# Tuning a minibinder against PTS transporter subunit EIIB

The target is PTS transporter subunit EIIB from Bacillales.

Target sequence: MKYEQLAKDILKNVGGKENINSVFHCITRLRFKLKDENIANTKEIEKLDGVISVIKSGGQYQVVIGNHVPDVFSAVLE

Starting binder: RKEEEKRELVEFIIRVIEEFLRQRRGERETRIARELLRRARRLLNSDFSEDDEELFRAALQLDDELMELFRER

In silico complex, binder last:
């Protein structure tokens, strides 16, 4: 499983870095604040190997990854 | 496949709480973490055949509560 490729696929499908105000992570999730959530292709993200689910809550676009979330988060920042 | 991933998510949360408790913590943090651990272990032992979505939602709630706990020092 390649975390760099997963991060690239997530970034592409949330509309690229230009659509991202900020990104954080919790224990199991990446949490994006997106400029426009309608740009994000949620169905494509949910199909990615390594993504368990996508949750839109509290003004955040959350991608549930599980125990590899810190590695994916680091790759997103690069 | 998703059912197994949700169970693995709960197992991961348990390991994180156990590691949190191995470190030196205050009494409030320890009490909160032990309650969260009890809840996570109960979820893991649940019958998932009817309640996969409930298990997943509960695991996400534990994730939120742990994140809040980590934010407090």
């Amino acid at each position: 499983m390649k975390y760099e490729q997963l991060a690239k696929d997530i970034l592409k499908n949330v509309g690229g870095k230009e659509n991202i105000n900020s990104v954080f992570h919790c224990i199991t999730r990446l949490r994006f604040k997106l400029k426009d959530e309608n740009i994000a292709n949620t169905k494509e993200i949910e199909k990615l190997d390594g993504v368990i689910s996508v949750i839109k809550s509290g003004g955040q676009y959350q991608v549930v990854i599980g125990n590899h979330v810190p590695d994916v988060f680091s790759a997103v920042l690069e | 496949r998703k059912e197994e991933e949700k169970r693995e998510l709960v197992e991961f949360i348990i390991r994180v709480i156990e590691e949190f408790l191995r470190q030196r913590r205050g009494e409030r943090e320890t009490r909160i973490a032990r309650e969260l651990l009890r809840r996570a272990r109960r979820l893991l032992n649940s019958d998932f055949s009817e309640d996969d979505e409930e298990l997943f939602r509960a695991a996400l709630q534990l994730d939120d509560e742990l994140m809040e706990l980590f934010r407090e020092r």

All structures and outcomes here are computational predictions, and none has been confirmed by experiment.

## 1. What do F56->R and F70->Y do?

Predicted binding is reduced. In the starting binder, F56 rests on target I52, S53 and V64, and F70 on target I27. The variant has no reliable placement, so its contacts are unknown. Charged arginine may suit that largely hydrophobic patch poorly, though the tyrosine could also contribute.

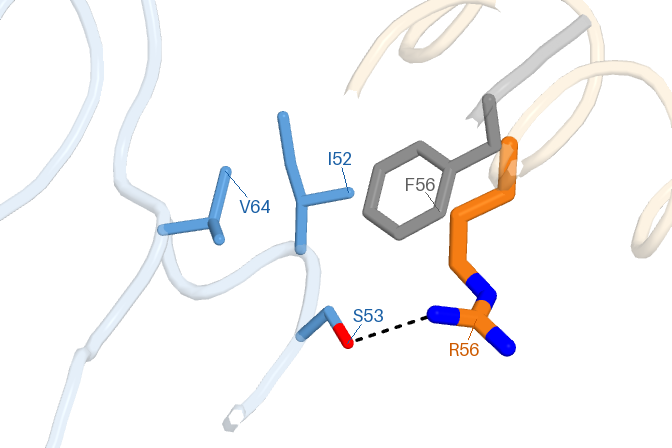
F56->R beside target I52, S53 and V64, with the old side chain gray, the new one orange and target residues blue. Dashes in these pictures mark polar contacts in a single prediction; the description keeps to bonds found in a majority of the models.

## 2. How do I13->L and D63->E fare?

The modelled interaction gets stronger, making this the running best. Binder position 13 shifts from target T28 to I27. E63 keeps the aspartate's hydrogen bonds to target T28 and the I27 and T28 backbone, plus its salt bridge to R29, while trading packing against C26 for R29. Glutamate's extra reach may fit this loop better, but neither change is tested alone.

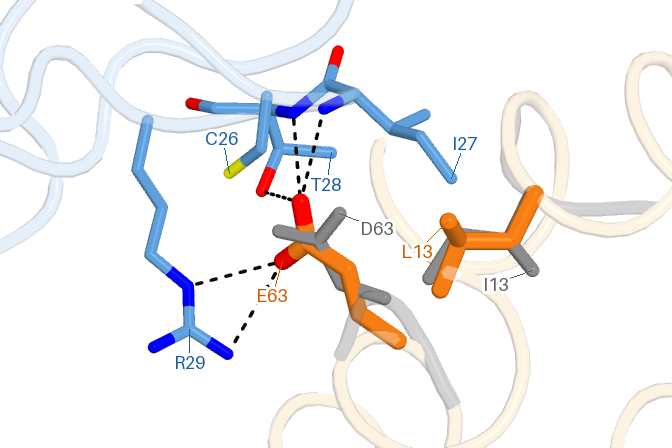
D63->E and I13->L with target C26, I27, T28 and R29.

## 3. What comes of F12->Y and F56->W?

Predicted binding is essentially unchanged, and neither change is kept. Binder Y12 still meets target I27 and N67 but loses T28, while W56 holds target I52 and V64 but loses S53. Both sites seem to tolerate a larger aromatic ring.

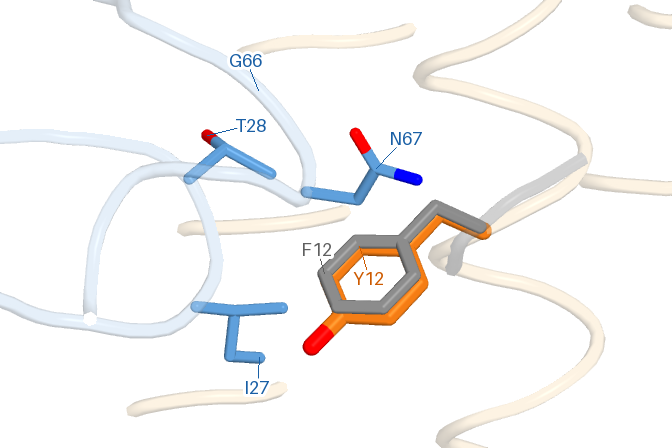
F12->Y near target I27, T28, G66 and N67.

## 4. What happens with E5->M and M67->E?

Predicted binding improves, and both changes carry forward. Binder E5 sits near target D49, a like charge. Methionine removes that likely repulsion and lies against target G50 and I52. Binder E67 preserves contact with target C26 and I27 and adds a hydrogen bond to the I27 backbone. Either change could account for the gain.

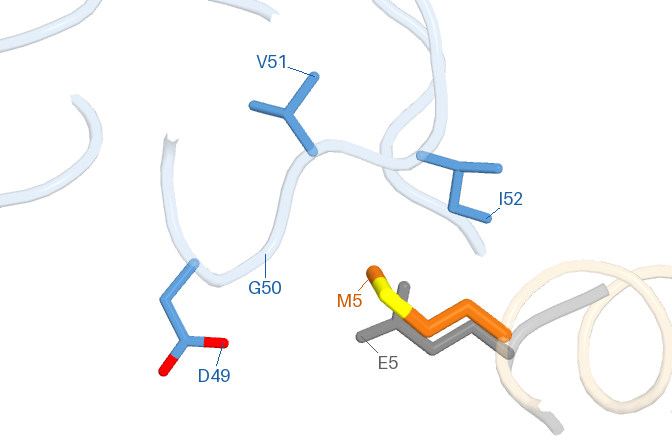
E5->M alongside target D49, G50, V51 and I52.

## 5. Where do K2->Q and F12->M lead?

They weaken the modelled interaction and are dropped. Binder K2 hydrogen-bonds to the backbone of target E46 and V51, whereas glutamine only grazes V51 and I52. Binder M12 touches target I27 and N67 just as phenylalanine does. The lost hydrogen bonds are the visible cost, though losing the ring may matter too.

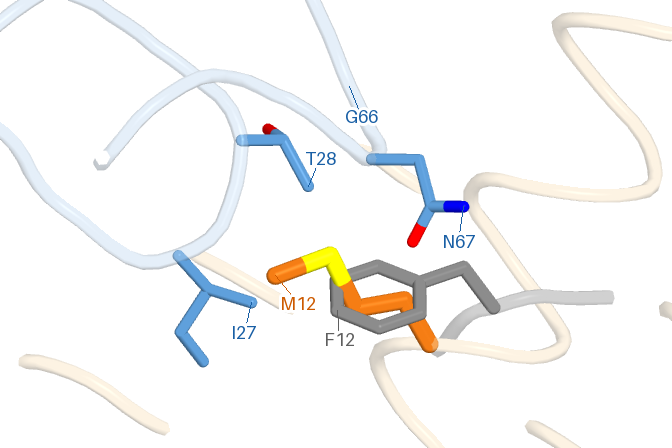
F12->M near target I27, T28, G66 and N67.

## 6. What about L9->I and L13->F?

Predicted binding falls, so the running best stands. Binder I9 retains target T28 and I52 and adds G66, while F13 presses against target I27 and T28, which leucine only brushes. These added contacts do not explain the decline.

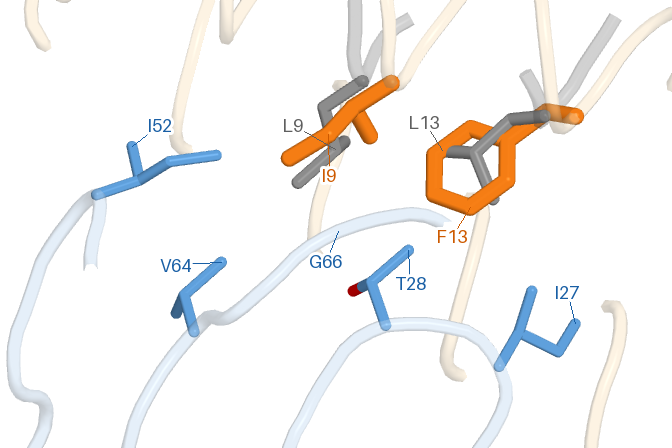
L9->I and L13->F with target I27, T28, I52, V64 and G66.

## 7. How do M5->V and L60->R play out?

The modelled interaction gets much weaker, with no dependable pose. In the running best, L60 nestles against target R29, I55 and V64, and its backbone hydrogen-bonds to R29. Arginine would bring another positive charge beside R29, and valine at binder position 5 may fall short of target G50 and I52.

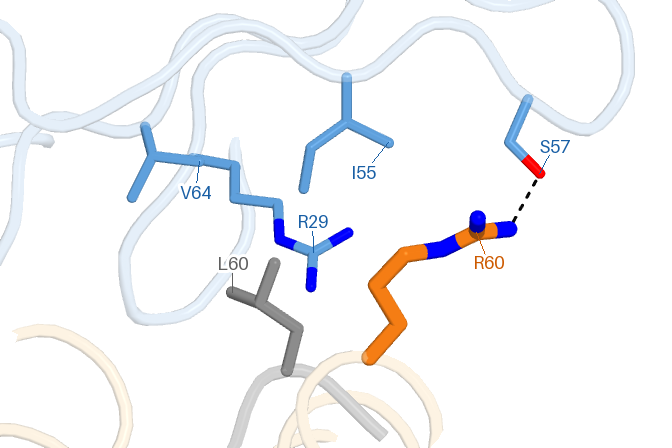
L60->R beside target R29, I55, S57 and V64.

## 8. What follows from L60->G and E63->L?

Predicted binding drops sharply, and the binder cannot be placed with confidence. Glycine removes the side chain that covers target I55 and V64. Leucine at binder position 63 cannot reproduce glutamate's hydrogen bonds to target I27 and T28 or its salt bridge to R29. Both losses plausibly count.

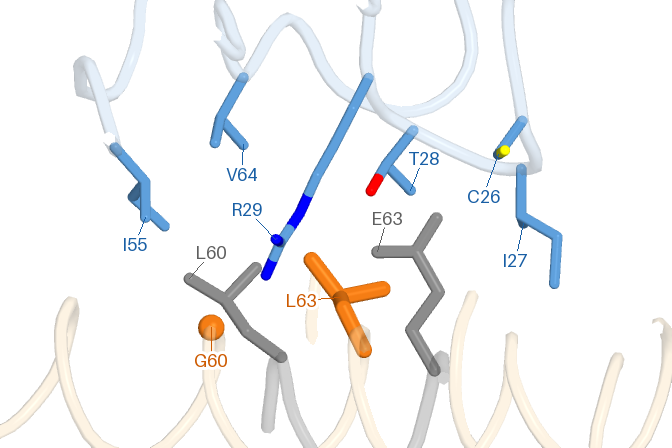
E63->L and L60->G with target C26, I27, T28, R29, I55 and V64.

## 9. What is the effect of K2->V and E63->Q?

Predicted binding is greatly reduced, leaving the pose uncertain. Glutamine resembles binder E63 in shape and can still hydrogen-bond, but lacks the charge to pair with target R29. That suggests the charge matters, although valine also removes the amino group through which binder K2 holds the target backbone.

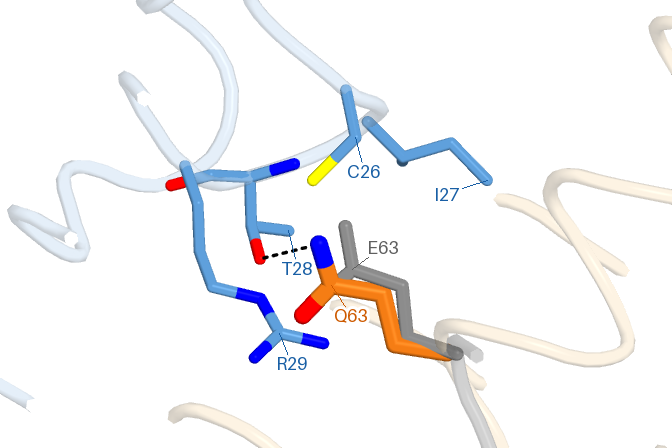
E63->Q facing target C26, I27, T28 and R29.

## 10. How does the design respond to F12->Q and E63->L?

The modelled interaction is far weaker, and no trustworthy complex emerges. A polar amide replaces the binder ring lying on target I27 and N67, while a hydrocarbon replaces the acid facing target R29. Both variants containing E63->L fare badly, which implicates that change without isolating it.

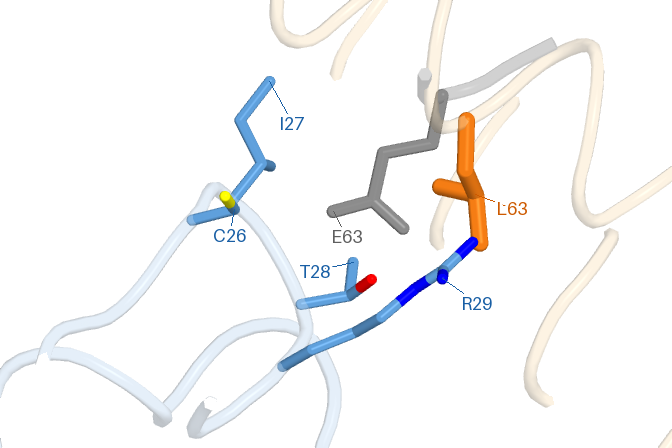
E63->L facing target C26, I27, T28 and R29.

## 11. What do K2->L and M5->G bring?

They reduce predicted binding. Binder L2 and G5 only skim target I52, giving up lysine's hydrogen bonds and methionine's packing. Binder K6 also loses contact with target I52, and L60 with target V64. The start of the binder's first helix appears to help secure this edge of the interface.

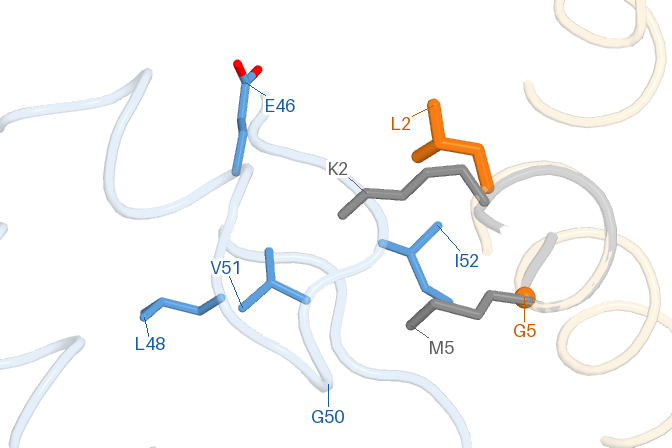
K2->L and M5->G with target E46, L48, G50, V51 and I52.

## 12. How do L13->E and L60->Y turn out?

Predicted binding falls steeply, with no reliable structure to inspect. Tyrosine may be too bulky for binder L60's place against target R29, I55 and V64. Glutamate at binder position 13 would put a charge near hydrophobic target I27, which could also be costly.

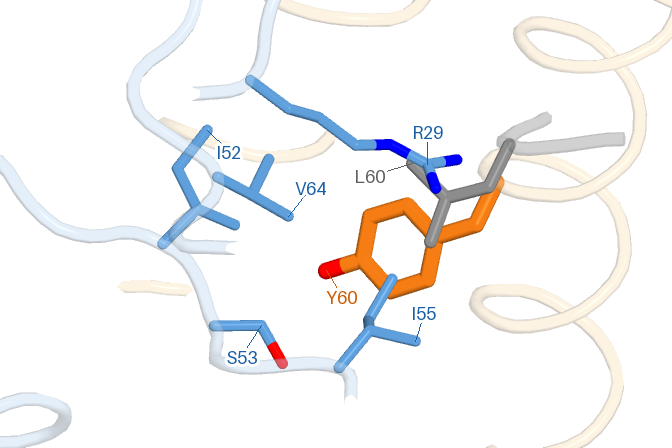
L60->Y beside target R29, I52, S53, I55 and V64.

## 13. What happens with R1->Q, E63->P, L66->A and E67->D?

The modelled interaction weakens greatly and the pose is unresolved, so variant 4 remains the running best. There, binder R1 forms a salt bridge with target D49, and E63, L66 and E67 all contact target I27. Proline removes an acid and may distort the binder's third helix, while alanine and aspartate shorten its reach. The causes cannot be separated.

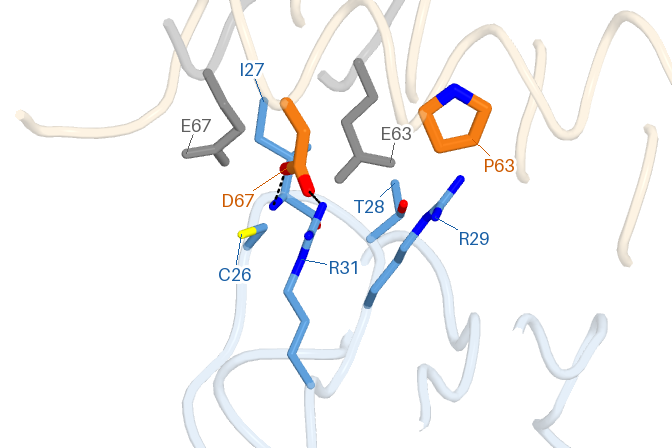
E63->P and E67->D with target C26, I27, T28, R29 and R31.

## 14. Where do R1->S and F56->V lead?

Predicted binding is improved, giving a new running best. Serine loses the salt bridge to target D49, and valine only lightly touches target I52 and S53. Elsewhere, binder L9 gains contact with target V64, and E67 a salt bridge to target R31, while L60's backbone hydrogen bond and E63's packing with target R29 disappear. A smaller hydrophobic residue at 56 may let the helices settle differently, though serine could share the credit.

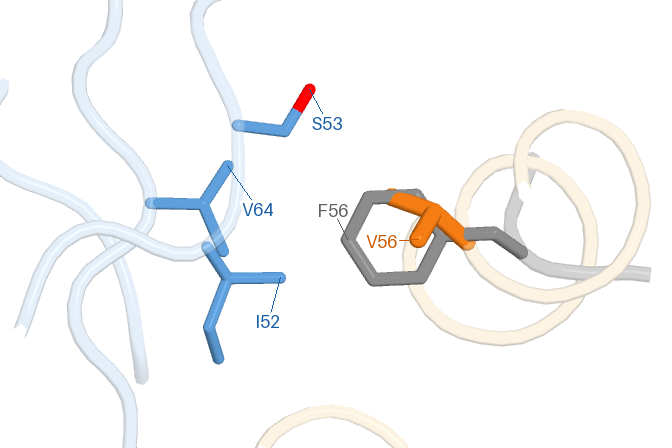
F56->V beside target I52, S53 and V64.

## 15. What comes of K6->R and L60->I?

The modelled interaction stays about the same, and the running best is retained. Binder position 6 only brushes target I52 with either side chain. Isoleucine at 60 meets target R29, I55 and V64 as leucine does, suggesting that a similarly sized aliphatic residue serves here.

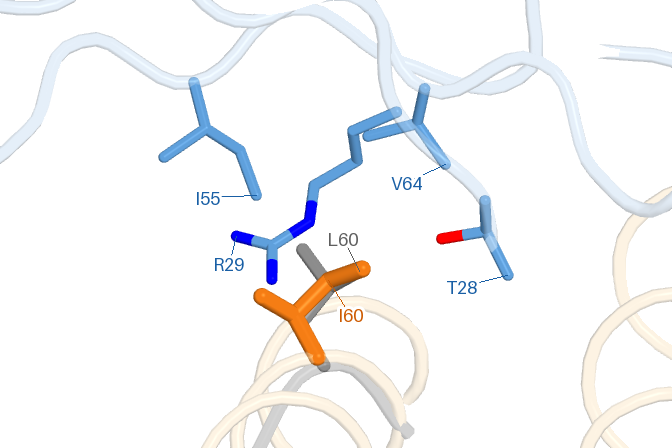
L60->I beside target T28, R29, I55 and V64.

## 16. What do R24->N, D52->G, E68->A and R73->Q do?

Predicted binding improves, and all four changes are kept. Binder positions 24 and 73 lie in loops, and 52 and 68 in the third helix. None consistently touches the target before or after, so contacts do not explain the gain.

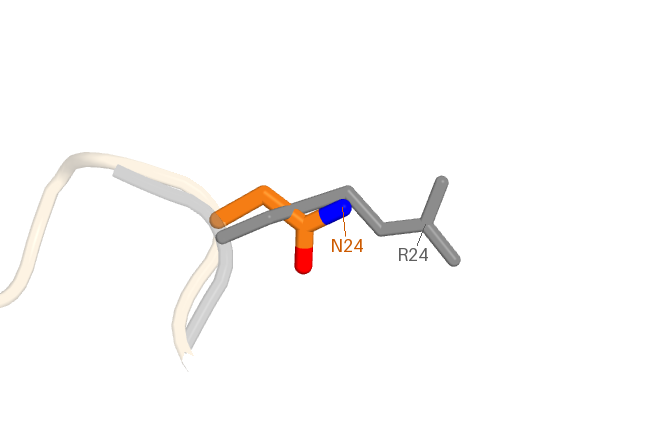
R24->N, with no target residue close enough to draw.

## 17. How do E35->G and L55->I fare?

The modelled interaction strengthens, and both changes are adopted. Binder position 35 in the second helix and position 55 in the third make no lasting target contact in either form. Any effect is presumably indirect.

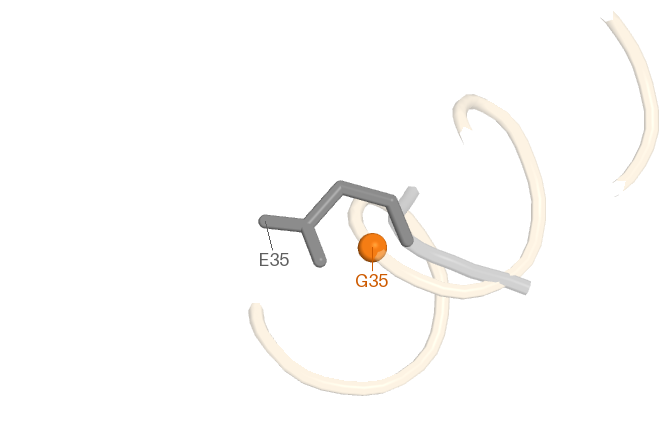
E35->G, with no target residue near enough to show.

## What does this target want from a binder?

Variant 17 is the overall best, with a confidently modelled interface and far better predicted binding than the start.

Final binder: SKEEMKRELVEFLIRVIEEFLRQNRGERETRIARGLLRRARRLLNSDFSEDGEEIVRAALQLEDELEALFREQ

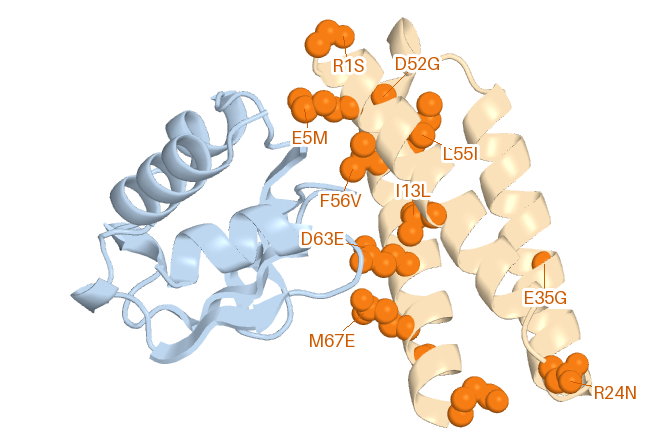
The final complex, with the target pale blue, the binder pale orange and side chains that differ from the start as orange spheres.

The predictions favor acidic side chains facing the target's C26 to T28 loop and nearby arginines. Binder E63 hydrogen-bonds to that loop and pairs with R29, D64 pairs with R29 and R31, and E67 links the I27 backbone with R31.

Around them, the predictions favor hydrophobic packing. Binder F12, V16, L66 and F70 surround target I27, with an aromatic ring apparently preferred at 12, and L13 meets target T28. Binder M5, L9 and V56 cover target I52, while leucine or isoleucine at 60 fits against target I55 and V64. At the edge, binder K2 donates hydrogen bonds to the target backbone.

Because changes always come in groups, single-position lessons remain inferences. Still, the predictions argue against losing the binder's acid at 63 or lysine at 2, shrinking M5, placing arginine at 56, or putting glycine, arginine or tyrosine at 60.